Scientist: The target is small ribosomal subunit protein bS6 from Solidesulfovibrio magneticus: MRKYEALLLLSPELATDNRQEIVENLKGVLERQGTTMLSVDEWGMKDLAYPVQKKTRGHYTRFEFAAPATAIAEFERIVRITDGVMKFITVKLADKYVPEGA

The starting binder is an antibody Fv with a heavy and a light chain: VH: QVQLVQSGAEVKKPGASVKVSCKASGYTFTSVRIHWVRQAPGQGLEWMGYINPEDGDTKYAQNFQDRVTMTRDTSISTAYMELSRLRSDDTAVYYCARGFAAFPDYAFLKYWGQGTTVTVSS VL: DIVMSQSPSSLSASVGDRVTITCKSSQSVYSEEKKRNALAWYQQKPGKSPKLLIYWADLRASGVPDRFSGSGSGTDFTLTISSLQPEDFATYYCQQSLSGVTFGQGTKLEIK

Modelled complex:
Amino acid sequence: MRKYEALLLLSPELATDNRQEIVENLKGVLERQGTTMLSVDEWGMKDLAYPVQKKTRGHYTRFEFAAPATAIAEFERIVRITDGVMKFITVKLADKYVPEGA
Amino acid sequence: QVQLVQSGAEVKKPGASVKVSCKASGYTFTSVRIHWVRQAPGQGLEWMGYINPEDGDTKYAQNFQDRVTMTRDTSISTAYMELSRLRSDDTAVYYCARGFAAFPDYAFLKYWGQGTTVTVSS
Amino acid sequence: DIVMSQSPSSLSASVGDRVTITCKSSQSVYSEEKKRNALAWYQQKPGKSPKLLIYWADLRASGVPDRFSGSGSGTDFTLTISSLQPEDFATYYCQQSLSGVTFGQGTKLEIK
Repeated sequence: MRKYEALLLLSPELATDNRQEIVENLKGVLERQGTTMLSVDEWGMKDLAYPVQKKTRGHYTRFEFAAPATAIAEFERIVRITDGVMKFITVKLADKYVPEGA
Repeated sequence: QVQLVQSGAEVKKPGASVKVSCKASGYTFTSVRIHWVRQAPGQGLEWMGYINPEDGDTKYAQNFQDRVTMTRDTSISTAYMELSRLRSDDTAVYYCARGFAAFPDYAFLKYWGQGTTVTVSS
Repeated sequence: DIVMSQSPSSLSASVGDRVTITCKSSQSVYSEEKKRNALAWYQQKPGKSPKLLIYWADLRASGVPDRFSGSGSGTDFTLTISSLQPEDFATYYCQQSLSGVTFGQGTKLEIK
């Protein structure tokens, strides 16, 4: 299991409940790939340094998770086809994730 | 939580019309298409069409094109399906449903109403 | 219209069995826009609304147990239940969403 971060830039035109539904669906895609979700952080609506899909604002959401490397390819494939996600990046944070045990 | 709540059962005579309502809650009503699907007793699922609540645009299945009208009232988050010139073989359960916000042009119908039984008999 | 044909129409199986249900479309259901097959599977129990199991041919919907899986491409698709549970006795429908919406005629899964 490796530790990853995914940063999603969501359309400013999405209603809040639709954005939340999209985030939950993408979280579910990861979880079905053997992922342990560590956090879901909403950074909120931000002004962009440059336009993305002709938008000057967007909503950032960050996933932090531990997953097998094979889960990343499928996650990225689903993100690319999800309406409302304007841009994303996935970053490896650590080569090995060891959960704090009980 | 997304909910679609439909109007109650109807009994109609041949030649009449029926109008079924579908009240949406827990999401932005105008952002996702509402589909209508029916099921005759002991039979499979049959798609009737959809309405886009934002602009009222509709698409109907060929078999219903000249008898079905789908409308909505955005002030009360409610979609309607009206089927005219009823026949006995229109006896069915009628469902409203919606798909994912992530895939708005695709009918992956995640959320369903409870169904409305319409009985057409002489 | 894209016609969806399911087989078998019905089957009997025991708890613990591996079950497969097939669905054939009269033409491709592949979305060039999304680069995936616009194919879903539903479960319906008597007196209940249908429940979405699989979308995009192989993605499980939220809350669907991992014993359910979808596969296939082009015109040939399969729903598999890897170890049948008592609650899986139901009717199953495939459905395409590439061009309008059409359902298969259904497959009734009964307890042996």

Where do they meet?

Colleague: The site covers two helical stretches of the target, one including Asp17, Asn18, Glu21, Asn25 and Arg32, the other Glu74, Arg77, Ile78 and Ile81, along with loop residues such as Asp83. The heavy chain mainly meets the area around target Asn18 and Glu21, the light chain mainly the second stretch, and both reach target Ile81 and Asp83. Numbering is sequential along each chain and follows no antibody scheme. All structures and binding effects here are computed predictions, not laboratory measurements.

Scientist: With the starting design as the baseline, what does heavy p.Tyr111His do? That CDR-H3 tyrosine only grazes target Glu21.

Colleague: The mutation is computed to be neutral, so tyrosine stays. Histidine makes no lasting contact with the target, and there is probably little to lose at this peripheral position.

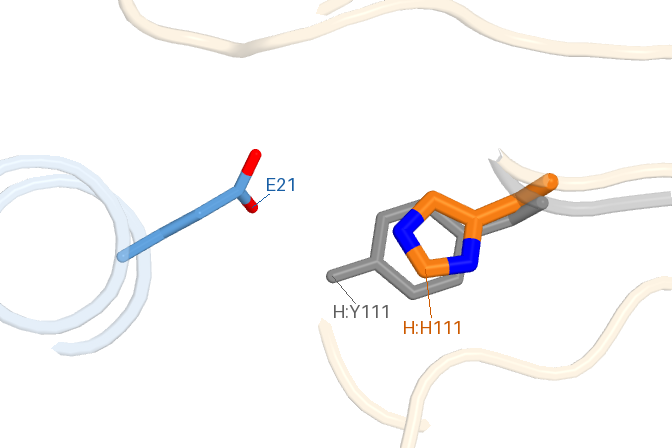
Heavy p.Tyr111His beside target Glu21, with the old side chain in gray, the new one in orange and the target's residues in blue. Dashes in these pictures mark polar contacts in a single prediction; the description keeps to bonds found in a majority of the models.

Scientist: Light Arg60, in CDR-L2, lies against target Arg32. What about light p.Arg60Asp?

Colleague: Predicted binding is about the same, and the baseline stands. Aspartate keeps the contact and adds a salt bridge to target Arg32. The attraction may be offset by the cost of taking water away from both charges.

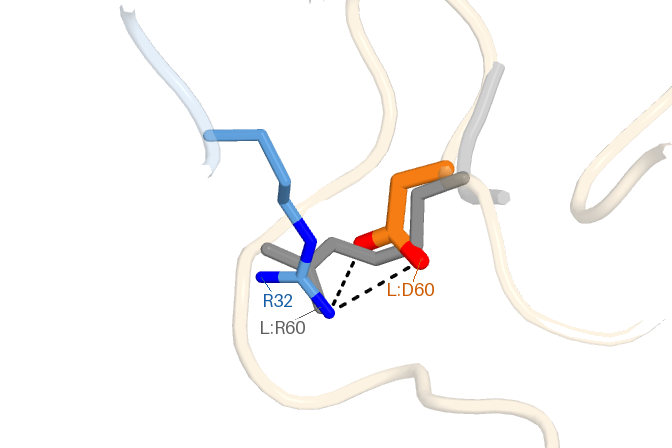
Light p.Arg60Asp with target Arg32.

Scientist: And light p.Tyr30Phe, in CDR-L1, where the tyrosine has no stable contact with the target?

Colleague: That is computed to make no real difference and is not kept. Phenylalanine doesn't engage the target either, which suggests the missing hydroxyl has no part in the interface.

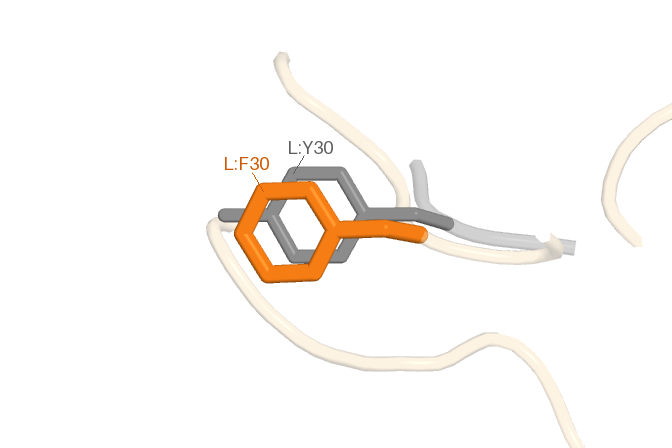
Light p.Tyr30Phe, with no target residue near enough to draw.

Scientist: Light Arg36, also in CDR-L1, forms a salt bridge with target Glu74 and rests against target Arg77, Ile78 and Ile81, bringing two positive charges close. How does light p.Arg36Glu fare?

Colleague: This mutant is predicted to bind far more tightly, and it becomes the baseline. Glutamate gives up target Glu74 and Ile78, still lies against target Arg77 and Ile81, and forms a salt bridge with that arginine. Light Asp58 gains a salt bridge to it too. The likely reason is that repulsion at target Arg77 turns into attraction from both light-chain loops.

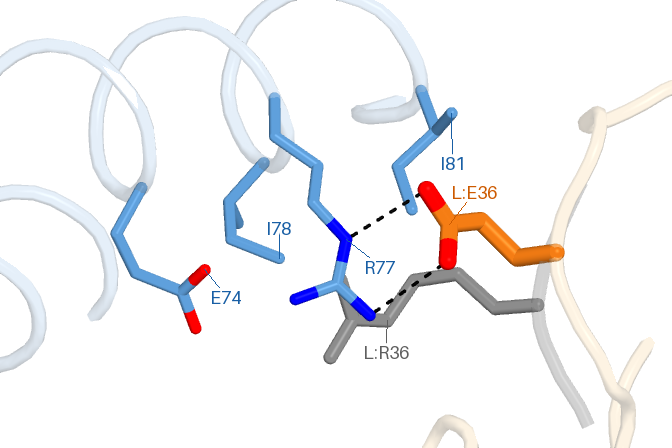
Light p.Arg36Glu among target Glu74, Arg77, Ile78 and Ile81.

Scientist: Heavy Ser31, in CDR-H1, hydrogen-bonds to target Asn18. What happens with heavy p.Ser31Ala?

Colleague: It is computed to be unfavorable, so serine remains. Alanine has no hydroxyl and only brushes target Asn18. The lost hydrogen bond probably accounts for the difference.

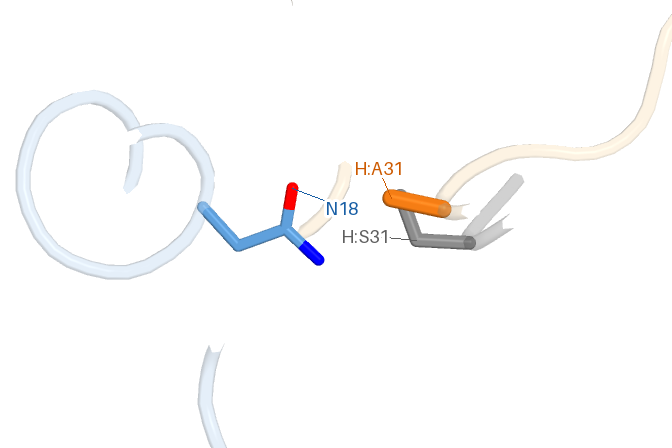
Heavy p.Ser31Ala next to target Asn18.

Scientist: Consider heavy p.Ala101Lys, in CDR-H3. The alanine sits against target Asn18, and its backbone hydrogen-bonds to target Glu21.

Colleague: The lysine mutant is predicted to bind more weakly and is set aside. It keeps both contacts and reaches target Ile22, while heavy Thr28 loses its contact with target Ala15. A long, charged side chain may fit poorly beside the nonpolar isoleucine and nudge the neighboring loop.

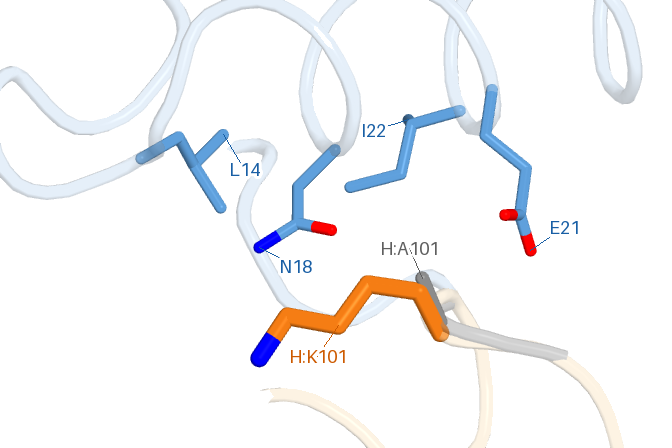
Heavy p.Ala101Lys with target Leu14, Asn18, Glu21 and Ile22.

Scientist: The baseline's light Glu36 pairs with target Arg77 and touches target Ile81. What does light p.Glu36Thr give?

Colleague: A mutant predicted to bind more weakly, so glutamate stays. Threonine scarcely reaches either residue and cannot form the salt bridge. This suggests glutamate does more than avoid repulsion: its negative charge and its reach seem to contribute directly.

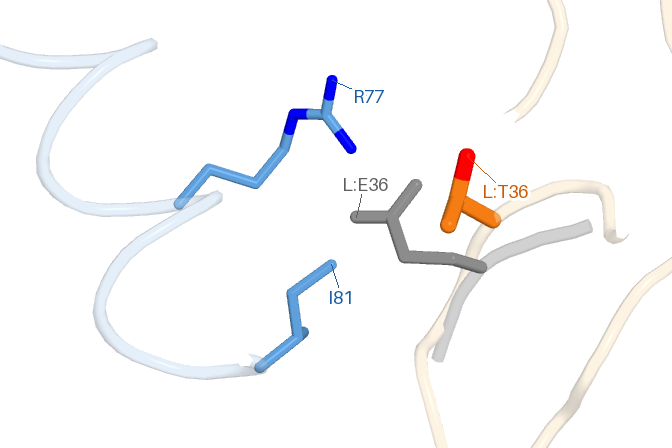
Light p.Glu36Thr facing target Arg77 and Ile81.

Scientist: Light Leu59, in CDR-L2, leans on target Ile78. How about light p.Leu59Ile?

Colleague: Computed binding hardly moves, and the baseline is unchanged. Isoleucine rests on target Ile78 as well. The two side chains are equal in size and both nonpolar, so they presumably do much the same job.

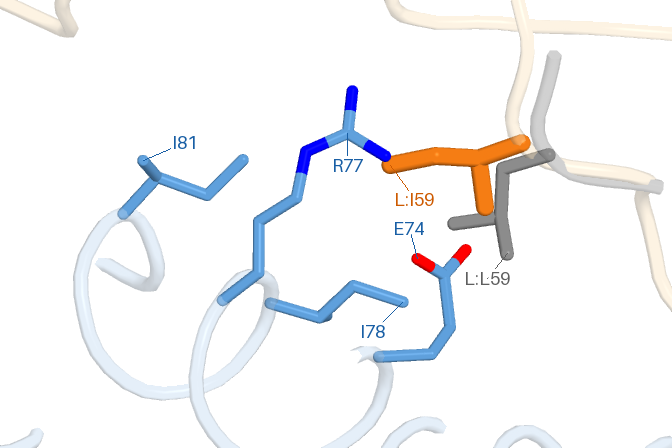
Light p.Leu59Ile with target Glu74, Arg77, Ile78 and Ile81.

Scientist: And light p.Leu59Arg, replacing that same leucine on target Ile78?

Colleague: That is computed to be strongly unfavorable and is dropped. Arginine lies along target Glu74, Arg77 and Ile78 and forms a salt bridge with the glutamate, but its charge comes close to target Arg32 and Arg77. Elsewhere, heavy Asp105 ends up near the like-charged target Asp83. These repulsions plausibly outweigh the new pair.

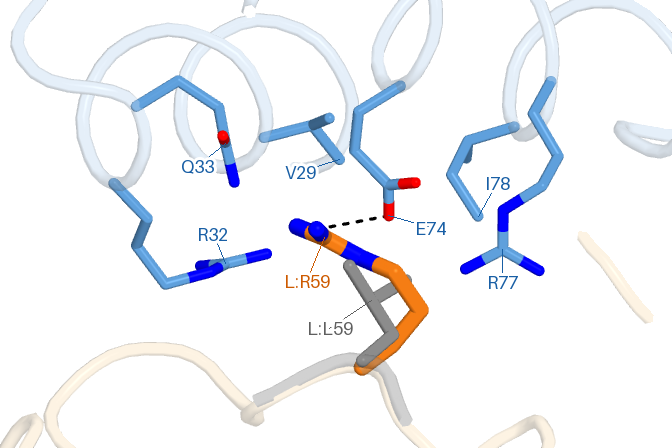
Light p.Leu59Arg amid target Val29, Arg32, Gln33, Glu74, Arg77 and Ile78.

Scientist: What if the leucine against target Ile78 becomes valine, light p.Leu59Val?

Colleague: The valine mutant is predicted to bind more tightly and takes over as the baseline, with light Glu36 retained. Valine makes only glancing contact with target Glu74, Arg77 and Ile78, so added packing doesn't explain the gain. Perhaps a smaller side chain lets its neighbors settle better. Branching near the backbone seems insufficient alone, since isoleucine has that too.

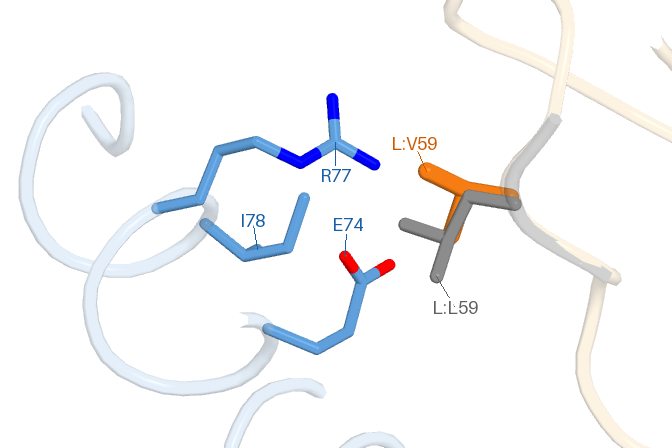
Light p.Leu59Val near target Glu74, Arg77 and Ile78.

Scientist: Light Lys34, in CDR-L1, lies against target Ile81, hydrogen-bonds to its backbone and forms a salt bridge with target Asp83. What follows from light p.Lys34Trp?

Colleague: This one is predicted to bind far more weakly, so lysine stays. The complex can't be modelled with confidence, which leaves no new contacts to describe. Tryptophan is bulky and uncharged, and probably cannot stand in for lysine's flexible chain and charged tip.

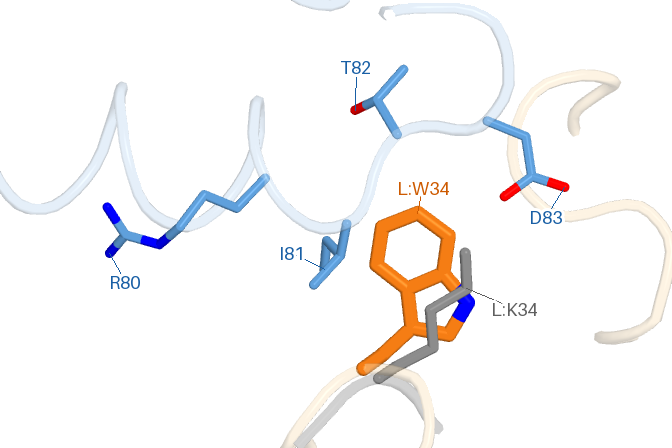
Light p.Lys34Trp laid onto the baseline's pose, with target Arg80, Ile81, Thr82 and Asp83.

Scientist: Heavy Asp105, in CDR-H3, has no persistent target contact. What about heavy p.Asp105Asn?

Colleague: It is computed to be neutral and isn't carried forward. Asparagine finds no partner on the target either, so the charge here seems to matter little in this baseline.

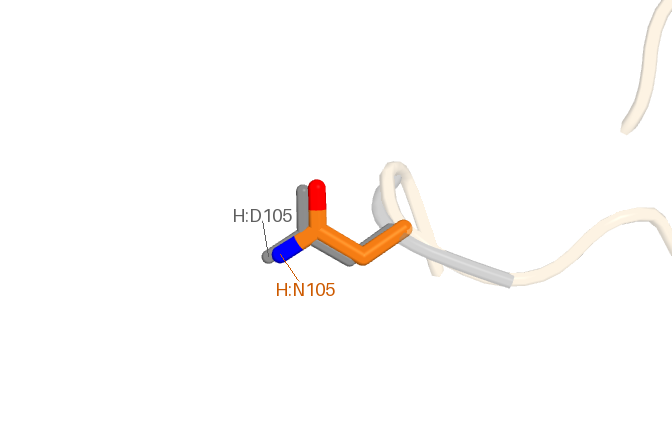
Heavy p.Asp105Asn, with no target residue within drawing range.

Scientist: Heavy Val32, in CDR-H1, just brushes target Asn18. How does heavy p.Val32Leu compare?

Colleague: The mutation is computed to be favorable, and it joins light Glu36 and Val59 in the baseline. Leucine itself still only skims target Asn18, but heavy Ala101 now nestles against target Glu21 and Ile22. The benefit may be indirect, with the larger side chain helping to position CDR-H3 against the helix.

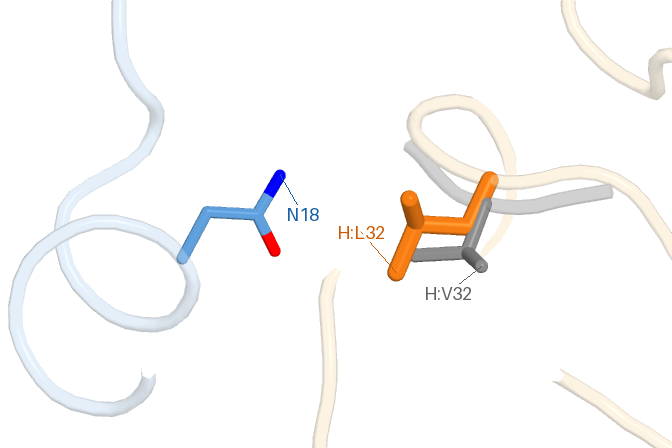
Heavy p.Val32Leu beside target Asn18.

Scientist: In this baseline, light Lys34 still touches target Ile81 and bonds to its backbone, though without the salt bridge to target Asp83. What does light p.Lys34Tyr do?

Colleague: It is computed to be highly unfavorable, and lysine is retained. Tyrosine holds no stable contact with the target. Taken with tryptophan, this suggests a large aromatic ring cannot reproduce lysine's hold on the end of the helix, where backbone carbonyls generally welcome a positive hydrogen-bond donor.

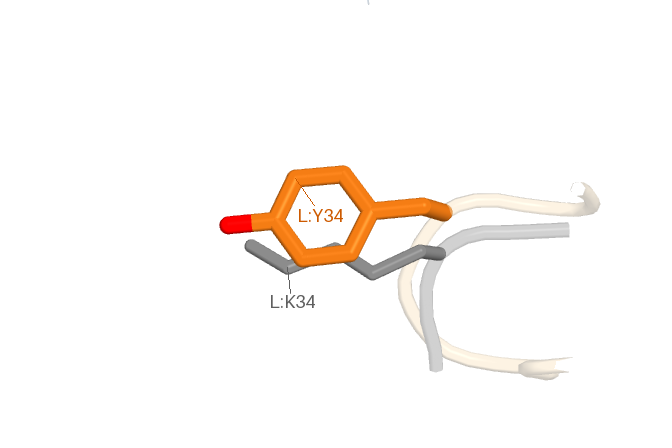
Light p.Lys34Tyr with the old binder laid onto the new pose and no target residue close enough to draw.

Scientist: Heavy Ala102, in CDR-H3, shares a backbone-to-backbone hydrogen bond with target Asp83. And heavy p.Ala102Ser?

Colleague: The mutant is predicted to bind about as tightly as the baseline, which keeps alanine. The backbone bond persists, probably because either small side chain allows it. Heavy Thr28 regains contact with target Ala15, and light Lys34 its salt bridge with target Asp83, but these bring no clear computed gain.

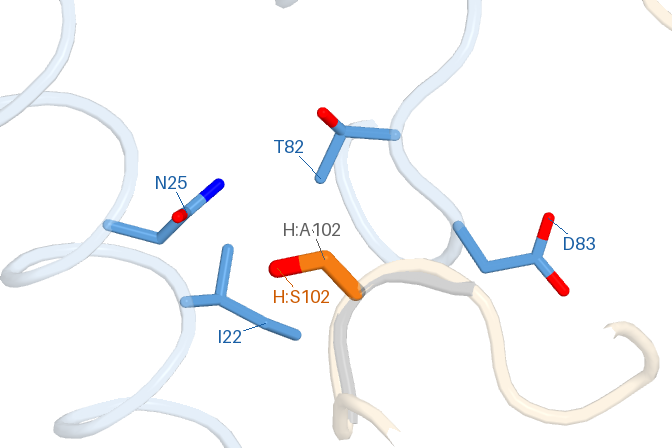
Heavy p.Ala102Ser with target Ile22, Asn25, Thr82 and Asp83.

Scientist: Heavy Phe100, in the same loop, rests on target Asn25. What comes of heavy p.Phe100Gln?

Colleague: No real change is predicted, so phenylalanine stays. Glutamine touches target Glu21 and Asn25 only lightly, which implies that the ring's packing contributes little.

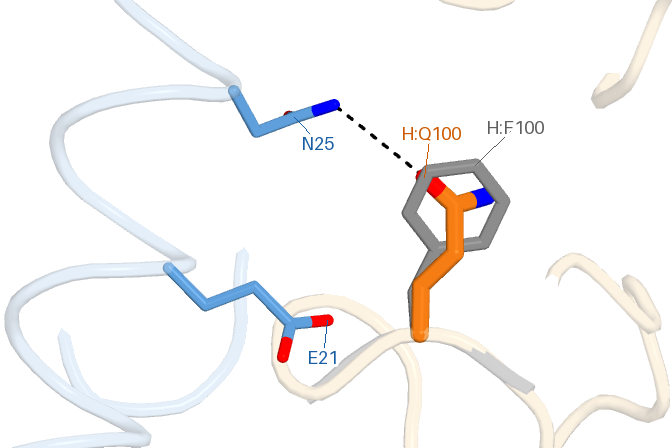
Heavy p.Phe100Gln near target Glu21 and Asn25.

Scientist: What about heavy p.Gly26Ala? That CDR-H1 glycine makes no regular contact with the target.

Colleague: The computed effect is neutral, and glycine remains. Alanine also stays off the target, and the loop apparently has room for its methyl group.

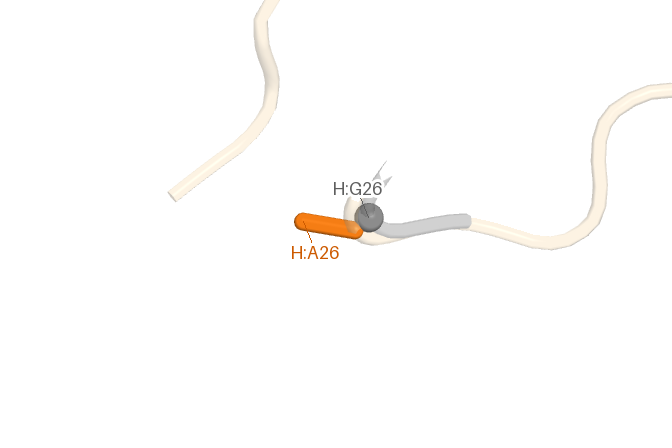
Heavy p.Gly26Ala, with no target residue near enough to show.

Scientist: Returning to heavy Phe100 and its contact with target Asn25, how does heavy p.Phe100Tyr do?

Colleague: Predicted binding is essentially level with the baseline, so the mutation isn't adopted. Tyrosine rests on target Asn25 as phenylalanine does, and its hydroxyl appears to add nothing. Together with glutamine, it points to a tolerant position.

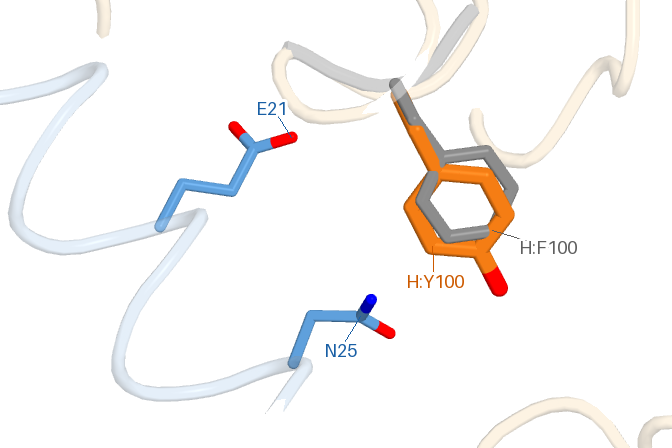
Heavy p.Phe100Tyr alongside target Glu21 and Asn25.

Scientist: Which design ranks highest overall?

Colleague: The one carrying light p.Arg36Glu + light p.Leu59Val + heavy p.Val32Leu. It is predicted to bind far more tightly than the start, and its interface is modelled with confidence. Its sequence is: VH: QVQLVQSGAEVKKPGASVKVSCKASGYTFTSLRIHWVRQAPGQGLEWMGYINPEDGDTKYAQNFQDRVTMTRDTSISTAYMELSRLRSDDTAVYYCARGFAAFPDYAFLKYWGQGTTVTVSS VL: DIVMSQSPSSLSASVGDRVTITCKSSQSVYSEEKKENALAWYQQKPGKSPKLLIYWADVRASGVPDRFSGSGSGTDFTLTISSLQPEDFATYYCQQSLSGVTFGQGTKLEIK

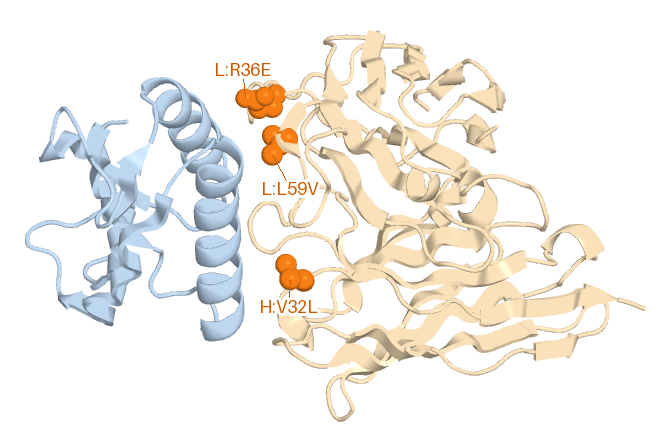
The whole final complex, with the target in pale blue, the binder in pale orange and the side chains that differ from the start as orange spheres.

Scientist: So what does this target want from a binder?

Colleague: On the light chain, the predictions favor negative charge facing target Arg77, supplied by light Glu36 with help from light Asp58. They favor lysine at light 34, bonded to the backbone of target Ile81, and a small nonpolar residue at light 59, where valine outranks leucine and isoleucine.

On the heavy chain, they favor serine at 31 to hydrogen-bond with target Asn18, a compact alanine at 101 against target Asn18, Glu21 and Ile22, and leucine at 32, which may support that fit. Heavy 100 tolerates glutamine or tyrosine, and the mutations at positions out of contact change little.

The modelled interface also has heavy Thr28 bonded to target Asp17, heavy Arg98 paired with target Glu21, light Tyr55 bonded to target Asn25, heavy Pro104 on target Asp83, and heavy Phe103 and light Trp56 on target Ile81, though no mutant here tests them.

The predictions argue against arginine at light 36 or 59, large aromatic rings at light 34, lysine at heavy 101, and giving up the polar contacts of heavy Ser31 or light Glu36. They favor charges that suit the whole neighborhood: a salt bridge to target Glu74 seems a poor trade when it puts a positive charge beside target Arg77.